Side-chain chemistry at a nanobody interface with a bacterial cupin domain

The surface covered by the nanobody combined a protruding loop leucine, a stretch of strands rich in aromatic and aliphatic side chains, and a polar cluster of histidine and glutamate. It belonged to a bacterial cupin type-2 domain-containing protein. All structures and binding effects described here were computed, and none was measured.

Target sequence: MERSEKAPPYSTLNKIAGALDIEATSQLSGYDYEILGAGKPGKNMEPFIIHAPFEITKLYSHEGEEFMYILEGRLEFIYGEATYILEQGDNVYFDSCIPHSGKSLGDKQSRVLMVIYFYKRNRQ

Starting nanobody sequence: QVQLVESGGGLVQAGDSLRLSCAASGRTDGIIAMGWFRQAPGKERERVASIMVIFDITDYADSVKGRFTISRDNAKRTLYLQMNTLKPEDTAVYYCAAQYSSGSVYWGQGTQVTVSS

Structure prediction before any mutation:
Amino acid sequence: MERSEKAPPYSTLNKIAGALDIEATSQLSGYDYEILGAGKPGKNMEPFIIHAPFEITKLYSHEGEEFMYILEGRLEFIYGEATYILEQGDNVYFDSCIPHSGKSLGDKQSRVLMVIYFYKRNRQ
Amino acid sequence: QVQLVESGGGLVQAGDSLRLSCAASGRTDGIIAMGWFRQAPGKERERVASIMVIFDITDYADSVKGRFTISRDNAKRTLYLQMNTLKPEDTAVYYCAAQYSSGSVYWGQGTQVTVSS
Repeated sequence: MERSEKAPPYSTLNKIAGALDIEATSQLSGYDYEILGAGKPGKNMEPFIIHAPFEITKLYSHEGEEFMYILEGRLEFIYGEATYILEQGDNVYFDSCIPHSGKSLGDKQSRVLMVIYFYKRNRQ
Repeated sequence: QVQLVESGGGLVQAGDSLRLSCAASGRTDGIIAMGWFRQAPGKERERVASIMVIFDITDYADSVKGRFTISRDNAKRTLYLQMNTLKPEDTAVYYCAAQYSSGSVYWGQGTQVTVSS
């Protein structure tokens, strides 16, 4: 029985995130963000690995929903008027239209699995 | 599909600064990341800097950290690369790239940057 206290290794999460597709690292990916499932055409969900910055410079909003799971470290998460401290193993699922941002706390960047679901896009 | 046109390349001396621009036109909806790559003669093309367009999270190759800055102006549909403290090793053709959520990657034609010692 797996315990939820520790995040699985990155390689394990990459395999899980790509279970329905061929795993590929995007040419545009790097350490601070990595695009997962890059080989799947027509993705409605955009999975990323993010190493969060240490400073919040602005808040973001967009249409859609987001899911975050803290793989390592600690994240200060701003959502609307609230602030949350997220620890390794914590997760949040939220509406992207509410202004939000996050930053790493402590000495190490927080490593975060992020999945962004975009609403169906208009073809206008 | 997006069309990408780079500009701002040229011949400069070591220690100089240069700013590259990449104008995007056509379909930009669905682009999730953009970046700059470079290819020196006899070498493989390498990623220099990239940006996740939703949150403006940037990533840099180790060789350019602290010297180069990627940014974008969404209103002008333009991606920038500010290159400071240029070295002869930065000499290359610089390419702009954009990746769609579909996985497709589109490239510009490139702009030459030459740094003399």

Numbering ran sequentially along each chain, without an antibody scheme. Below, target residues are always marked as such, and all others belong to the nanobody.

In the starting model, A33, F37, R47, S50, Q99 and V105 surrounded target L28. In CDR2, M52 and I57 lay against target Y33 and I50, I54 met target I116 and F118, and F55 reached toward target Y60, E66 and H100. Each candidate was built from, and compared with, the reference, meaning the leading design at that point.

The first candidate, I32V's CDR1 position being paired with one in CDR3, was I32→V + S104→G, and it was predicted to improve binding. The shorter V32 still touched target E46 but no longer reached target I35, while position 104 had no lasting contact before or after. Nearby, S101 gained a hydrogen bond to target R121. A smaller side chain or a more flexible CDR3 may have let the loops settle, but neither mutation was tested alone. Both were carried into the new reference.

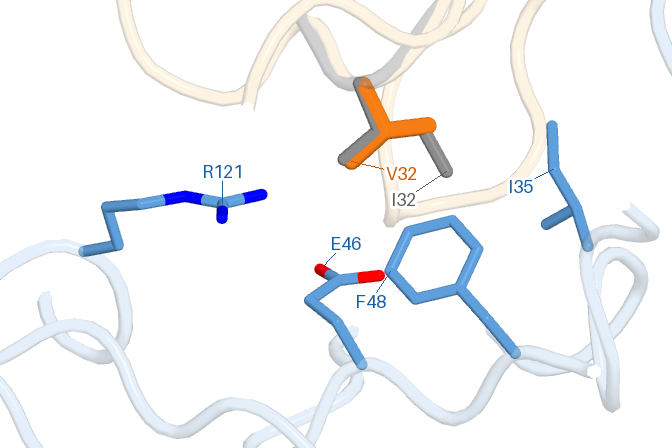
I32→V near target I35, E46 and R121, with the old binder laid onto the new pose; in close-ups the old side chain is gray, the new one orange and target residues blue. These views use one predicted model apiece and draw its polar contacts as dashes; some don't hold up in repeat predictions, and the text doesn't count them.

A33→Y + A97→P gave a large predicted loss. A33, in CDR1, had rested against target L28 and Y33; the tyrosine left target L28, reached target I35 and hydrogen-bonded to target E46. P97 lost alanine's faint contact with target L28, and the bond from S101 to target R121 disappeared. Crowding at 33 or backbone strain from proline could have outweighed the new contacts.

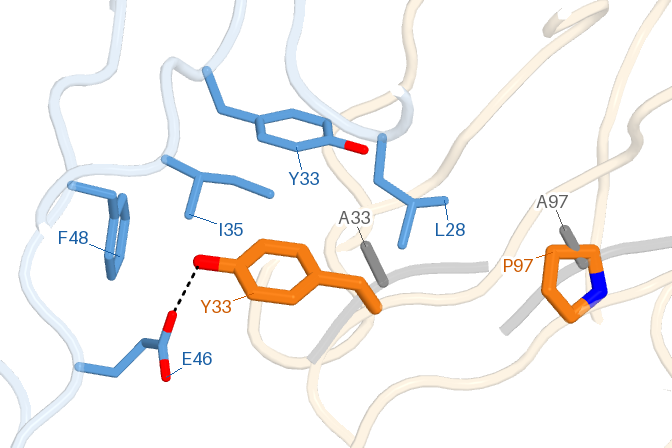
A33→Y + A97→P with target L28, Y33, I35 and E46.

A33→I, tested alone, was strongly disfavored by the calculation. The complex could no longer be modelled reliably. Since both larger residues tried here appeared in poor candidates, the space beside target L28 and Y33 probably suited little more than a methyl group.

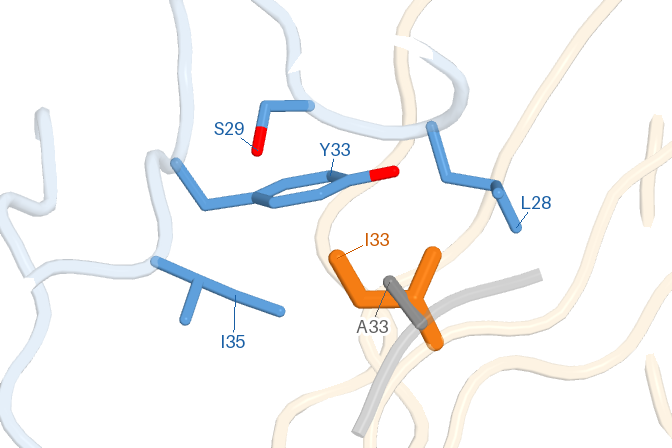
A33→I with target L28, S29, Y33 and I35.

I57→L + S102→Y was expected to hurt. Leucine kept isoleucine's contacts with target Y33 and I50 but exchanged target D32 for target P53. In CDR3, Y102 leaned on target P41, which serine had only grazed. New backbone hydrogen bonds formed to target A38 and K43, while A33 parted from target Y33 and S101 from target R121. The cost could not be assigned to either mutation.

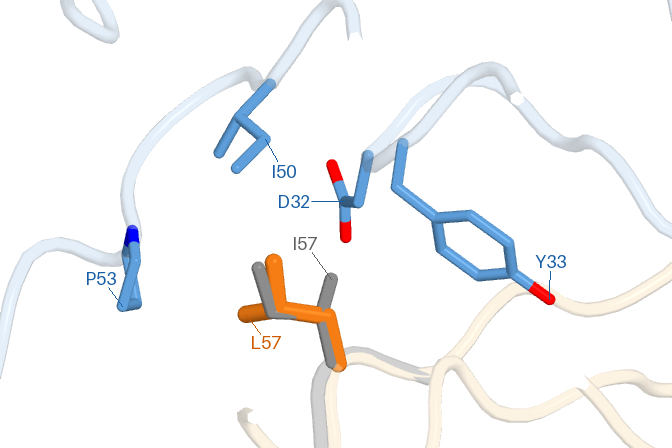
I57→L with target D32, Y33, I50 and P53.

The calculation disfavored A97→I + V105→P. Both original CDR3 residues had lightly brushed target L28. I97 pressed on it more firmly, but P105 met target D21 instead, the nanobody shifted, and S101 lost its bond to target R121. Added bulk or proline's rigid backbone may have disturbed the fit around the target leucine.

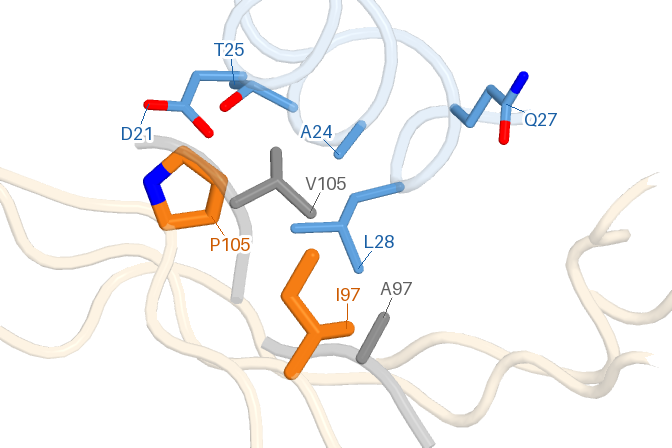
A97→I + V105→P with target D21, A24, Q27 and L28.

F55→L + S101→Y left predicted binding essentially unchanged. L55 retained the backbone hydrogen bond to target Y60 and contact with target M114, but fell short of target E66, H100 and I116. Y101 replaced serine's hydrogen bonds to target E46 and R121 with side-chain contact against both, and also reached target F118. A loss at one site may have offset a gain at the other. The reference was retained.

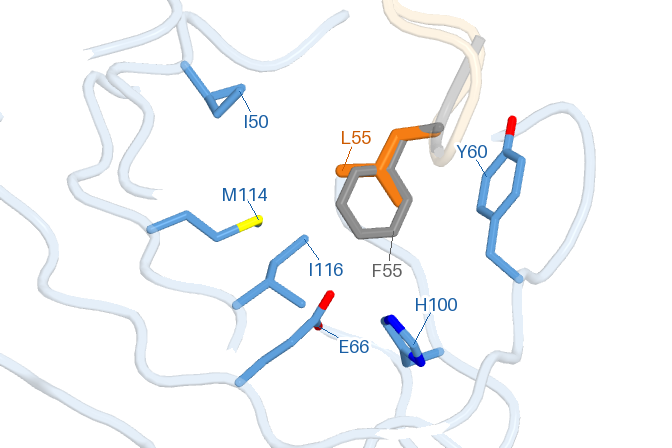
F55→L with target Y60, E66, H100, M114 and I116.

With I57→Y + G103→S, binding was predicted to be impaired. Isoleucine had lain across target D32, Y33 and I50, whereas tyrosine found no lasting partner. S103 lost glycine's slight contact with target A38. The nanobody moved, separating V32 from target E46, A33 from target Y33 and F55 from target H100. The ring may have been too large for the site at 57, although the serine could have contributed.

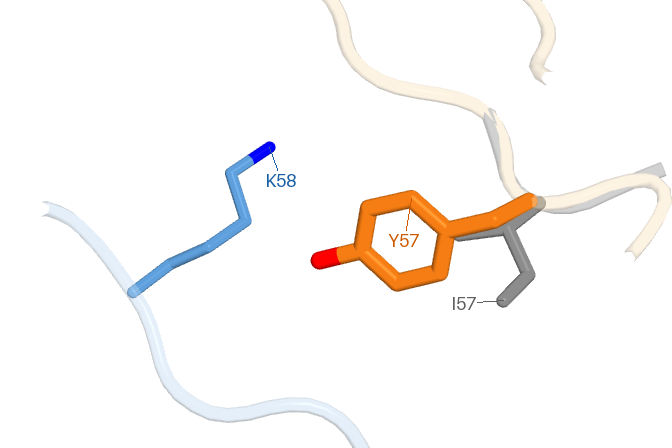
I57→Y near target K58, with the old binder laid onto the new pose.

T58→F + S102→T was computed to be unfavorable. Both positions stayed at the margin of the interface, 58 skimming target D32 and 102 skimming target K40, P41 and G42. F55 lost contact with target H100, but the contacts at the mutated sites offered no clear explanation.

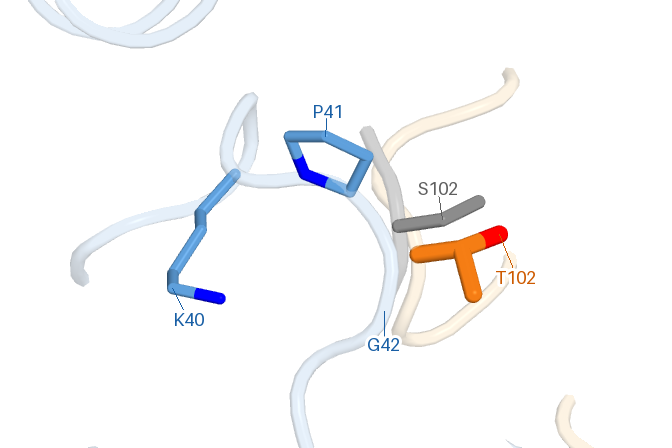
S102→T with target K40, P41 and G42.

F55→Y produced a predicted gain. Tyrosine preserved the ring's contacts with target Y60, E66, H100, M114 and I116, along with the backbone bond to target Y60, and added hydrogen bonds to target H62, E66 and H100. Because the two residues differ only by a hydroxyl, that group probably supplied a partner for polar target atoms that phenylalanine had merely covered. Elsewhere, V105 closed on target L28 and M52 slipped from target I50. Y55 became part of the reference.

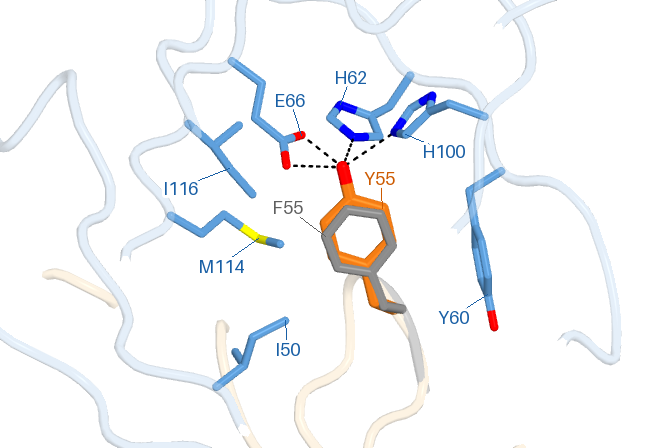
F55→Y with target Y60, H62, E66, H100, M114 and I116.

Y55→P + S102→Y was predicted to impair binding. Proline touched only target Y60 and M114, and both the side-chain and backbone hydrogen bonds vanished. Y102, like serine, merely skirted the target loop around K40 and P41. The contact changes pointed mainly to position 55, though this pair did not isolate it.

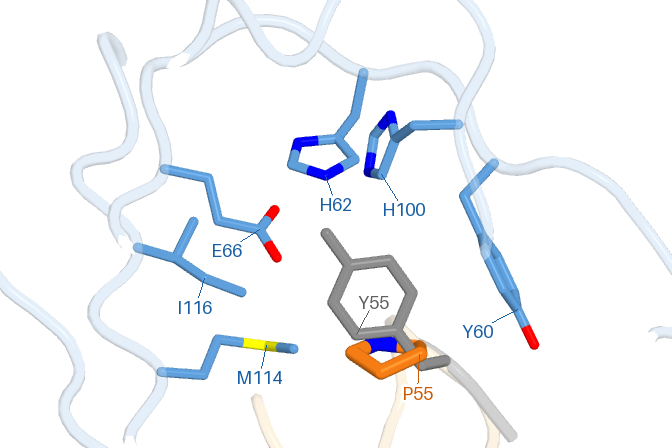
Y55→P with target Y60, H62, E66 and H100.

For M52→I + Y55→F, the calculation gave a large loss, and no trustworthy binding arrangement emerged. M52 had rested on target Y33 and F48, and reverting 55 removed the hydroxyl. Yet F55 had been accommodated in the previous reference, which differed from this candidate only at 52. That implicated isoleucine, whose branch near the backbone may not have fitted where slender methionine did.

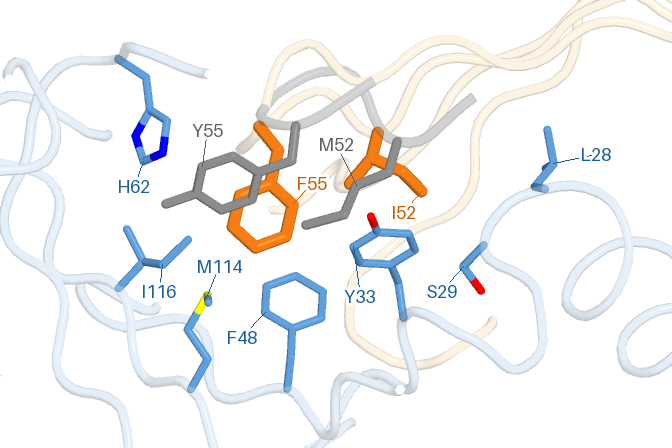
M52→I + Y55→F with target Y33, F48, H62 and M114.

G35→F + I51→W was computed to be highly unfavorable, and the nanobody could not be placed with confidence. G35 had sat just within reach of target L28, and the backbone of I51 had hydrogen-bonded to target Y33. Large rings could have crowded the interface or disrupted the nanobody's own core, and their effects were not separated.

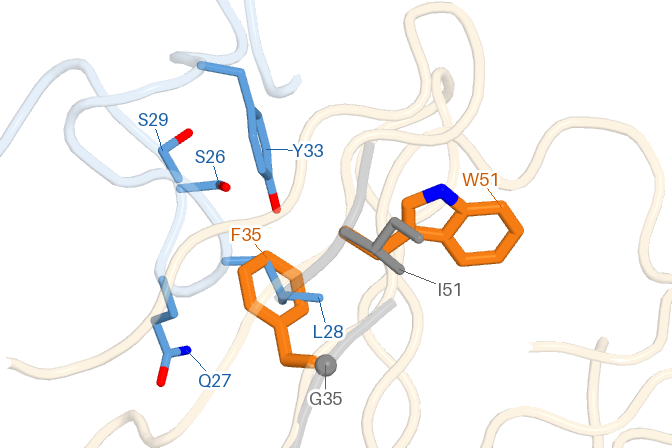
G35→F + I51→W, laid onto the earlier design's pose, with target Q27, L28 and Y33.

D29→S made no appreciable predicted difference. Neither residue at this CDR1 position held a persistent contact in the comparison, so the charge seemed to matter little. I54 lost a contact with target H62 without evident cost. The reference kept D29.

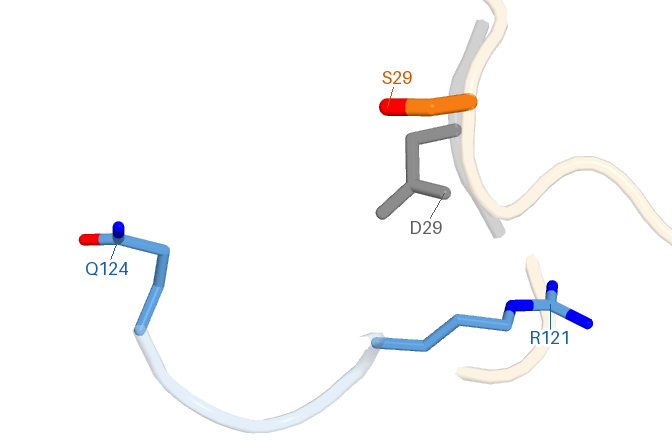
D29→S near target R121 and Q124.

M52→V was expected to hurt substantially. Valine still touched target Y33 and F48, but other contacts gave way: A33 with target Y33, V105 with target L28, and the hydrogen bond from S101 to target E46. Like isoleucine, valine branches close to the backbone, and that shape may have unsettled the wider interface while preserving the same local partners.

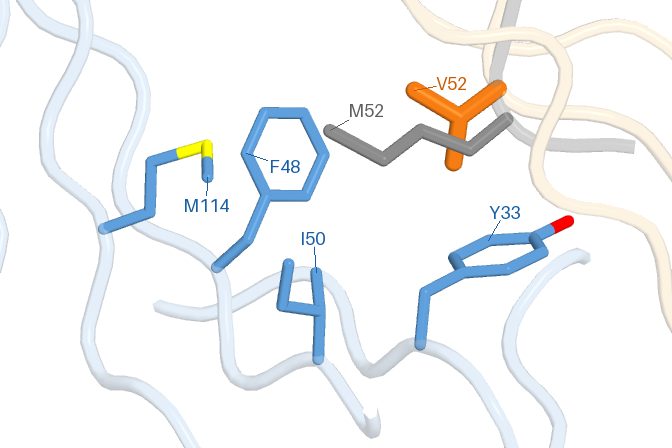
M52→V with target Y33, F48 and I50.

I57→V + Q99→N brought a predicted loss. Each mutation removed one carbon. V57 remained against target D32 and Y33 but no longer reached target I50, and N99 traded glutamine's hydrogen bond to target S26 for contact with target L28, from which V105 withdrew. Reduced reach at either position was a plausible cause.

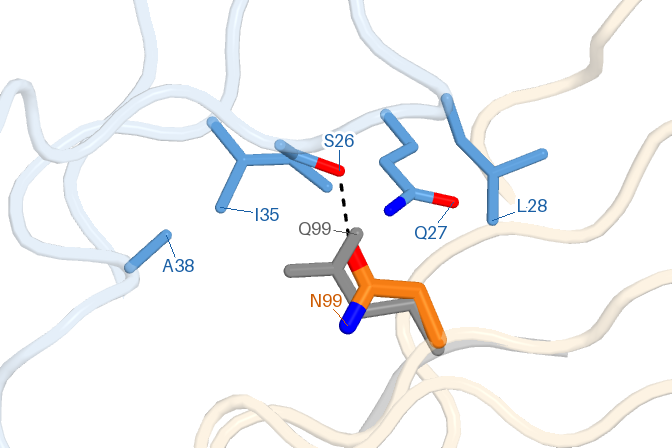
Q99→N with target S26, Q27 and L28.

M52→Q was disfavored by the calculation. Glutamine maintained contact with target Y33 and F48, but neighboring I51 lost its backbone hydrogen bond to target Y33. The loss was milder than with valine, suggesting that a long, flexible side chain approximated methionine's shape, while a polar amide suited the aromatic surroundings less well than a thioether.

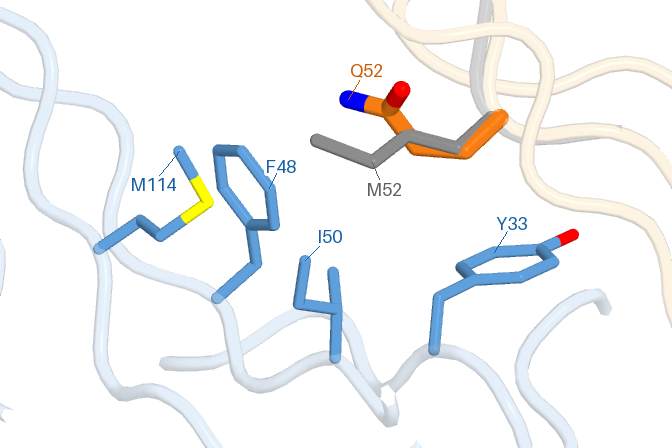
M52→Q with target Y33, F48 and I50.

Y55→D was predicted to impair binding severely, leaving no dependable model of the complex. Aspartate lacked the ring that had met target Y60, M114 and I116, and it would have brought negative charge toward target E66. Polarity alone was apparently insufficient at this site.

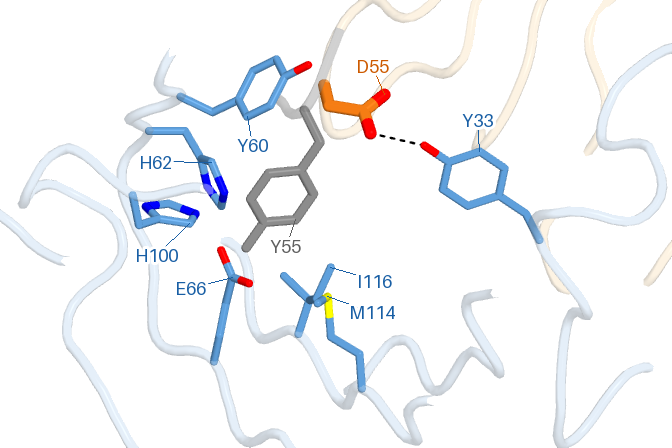
Y55→D with target Y60, H62, E66, H100 and M114.

S50→L was expected to help. Serine, in CDR2, had hydrogen-bonded to target Y33 and to the backbone of target L28. Leucine gave up those bonds and nestled against target L28, S29 and Y33. Covering this largely nonpolar patch probably repaid the lost bonds, even though R47 left target L28 and Q99 lost its bond to target S26. The mutation was kept.

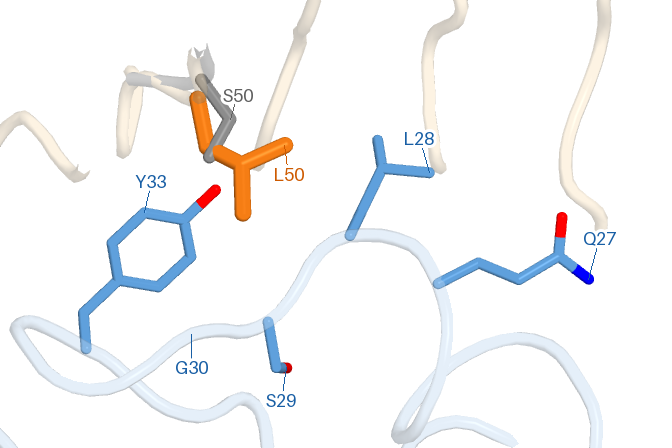
S50→L with target L28, S29, G30 and Y33.

That candidate was the best design overall, carrying I32→V + S50→L + F55→Y + S104→G. Its predicted gain over the start was large, and its interface was modelled with moderate confidence.

Final nanobody sequence: QVQLVESGGGLVQAGDSLRLSCAASGRTDGIVAMGWFRQAPGKERERVALIMVIYDITDYADSVKGRFTISRDNAKRTLYLQMNTLKPEDTAVYYCAAQYSSGGVYWGQGTQVTVSS

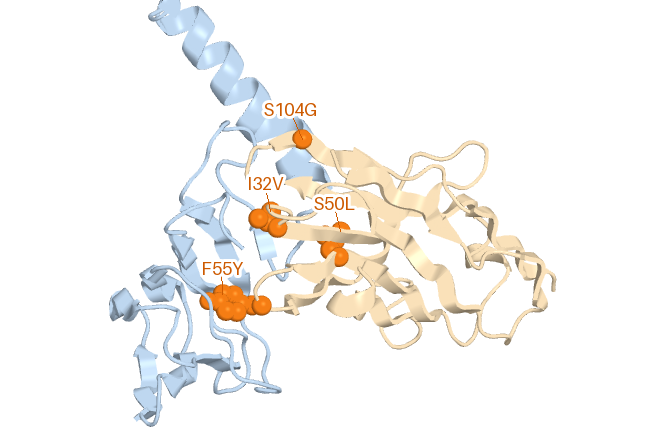
The whole final complex, with the target pale blue, the binder pale orange and side chains that differ from the start as orange spheres.

The predictions favored a binder that enclosed target L28 and Y33 with closely fitted nonpolar residues: leucine at 50, a small alanine at 33, and methionine at 52 extending to target F48. F37, A97, Q99 and V105 completed the surroundings of target L28. At 55 they favored tyrosine, combining a ring against target Y60, M114 and I116 with a hydroxyl for target H62, E66 and H100. Isoleucine at 57 spanned target D32, Y33 and I50, though its replacements were tested only in pairs, as were the retained V32 and G104. The modelled interface also included I54 against target I116 and F118, a salt bridge from D56 to target K58, and hydrogen bonds from D59 to the target backbone, none of them probed by mutation.

The calculations argued against bulk at 33, branching near the backbone or a polar amide at 52, and negative charge at 55. More tentatively, they disfavored large rings at 35, 51 and 57 and proline at 55, 97 and 105. On this surface, the predictions favored hydrogen-bonding groups at the target's histidine and glutamate cluster, and well-fitted nonpolar side chains around its leucine and aromatic rings.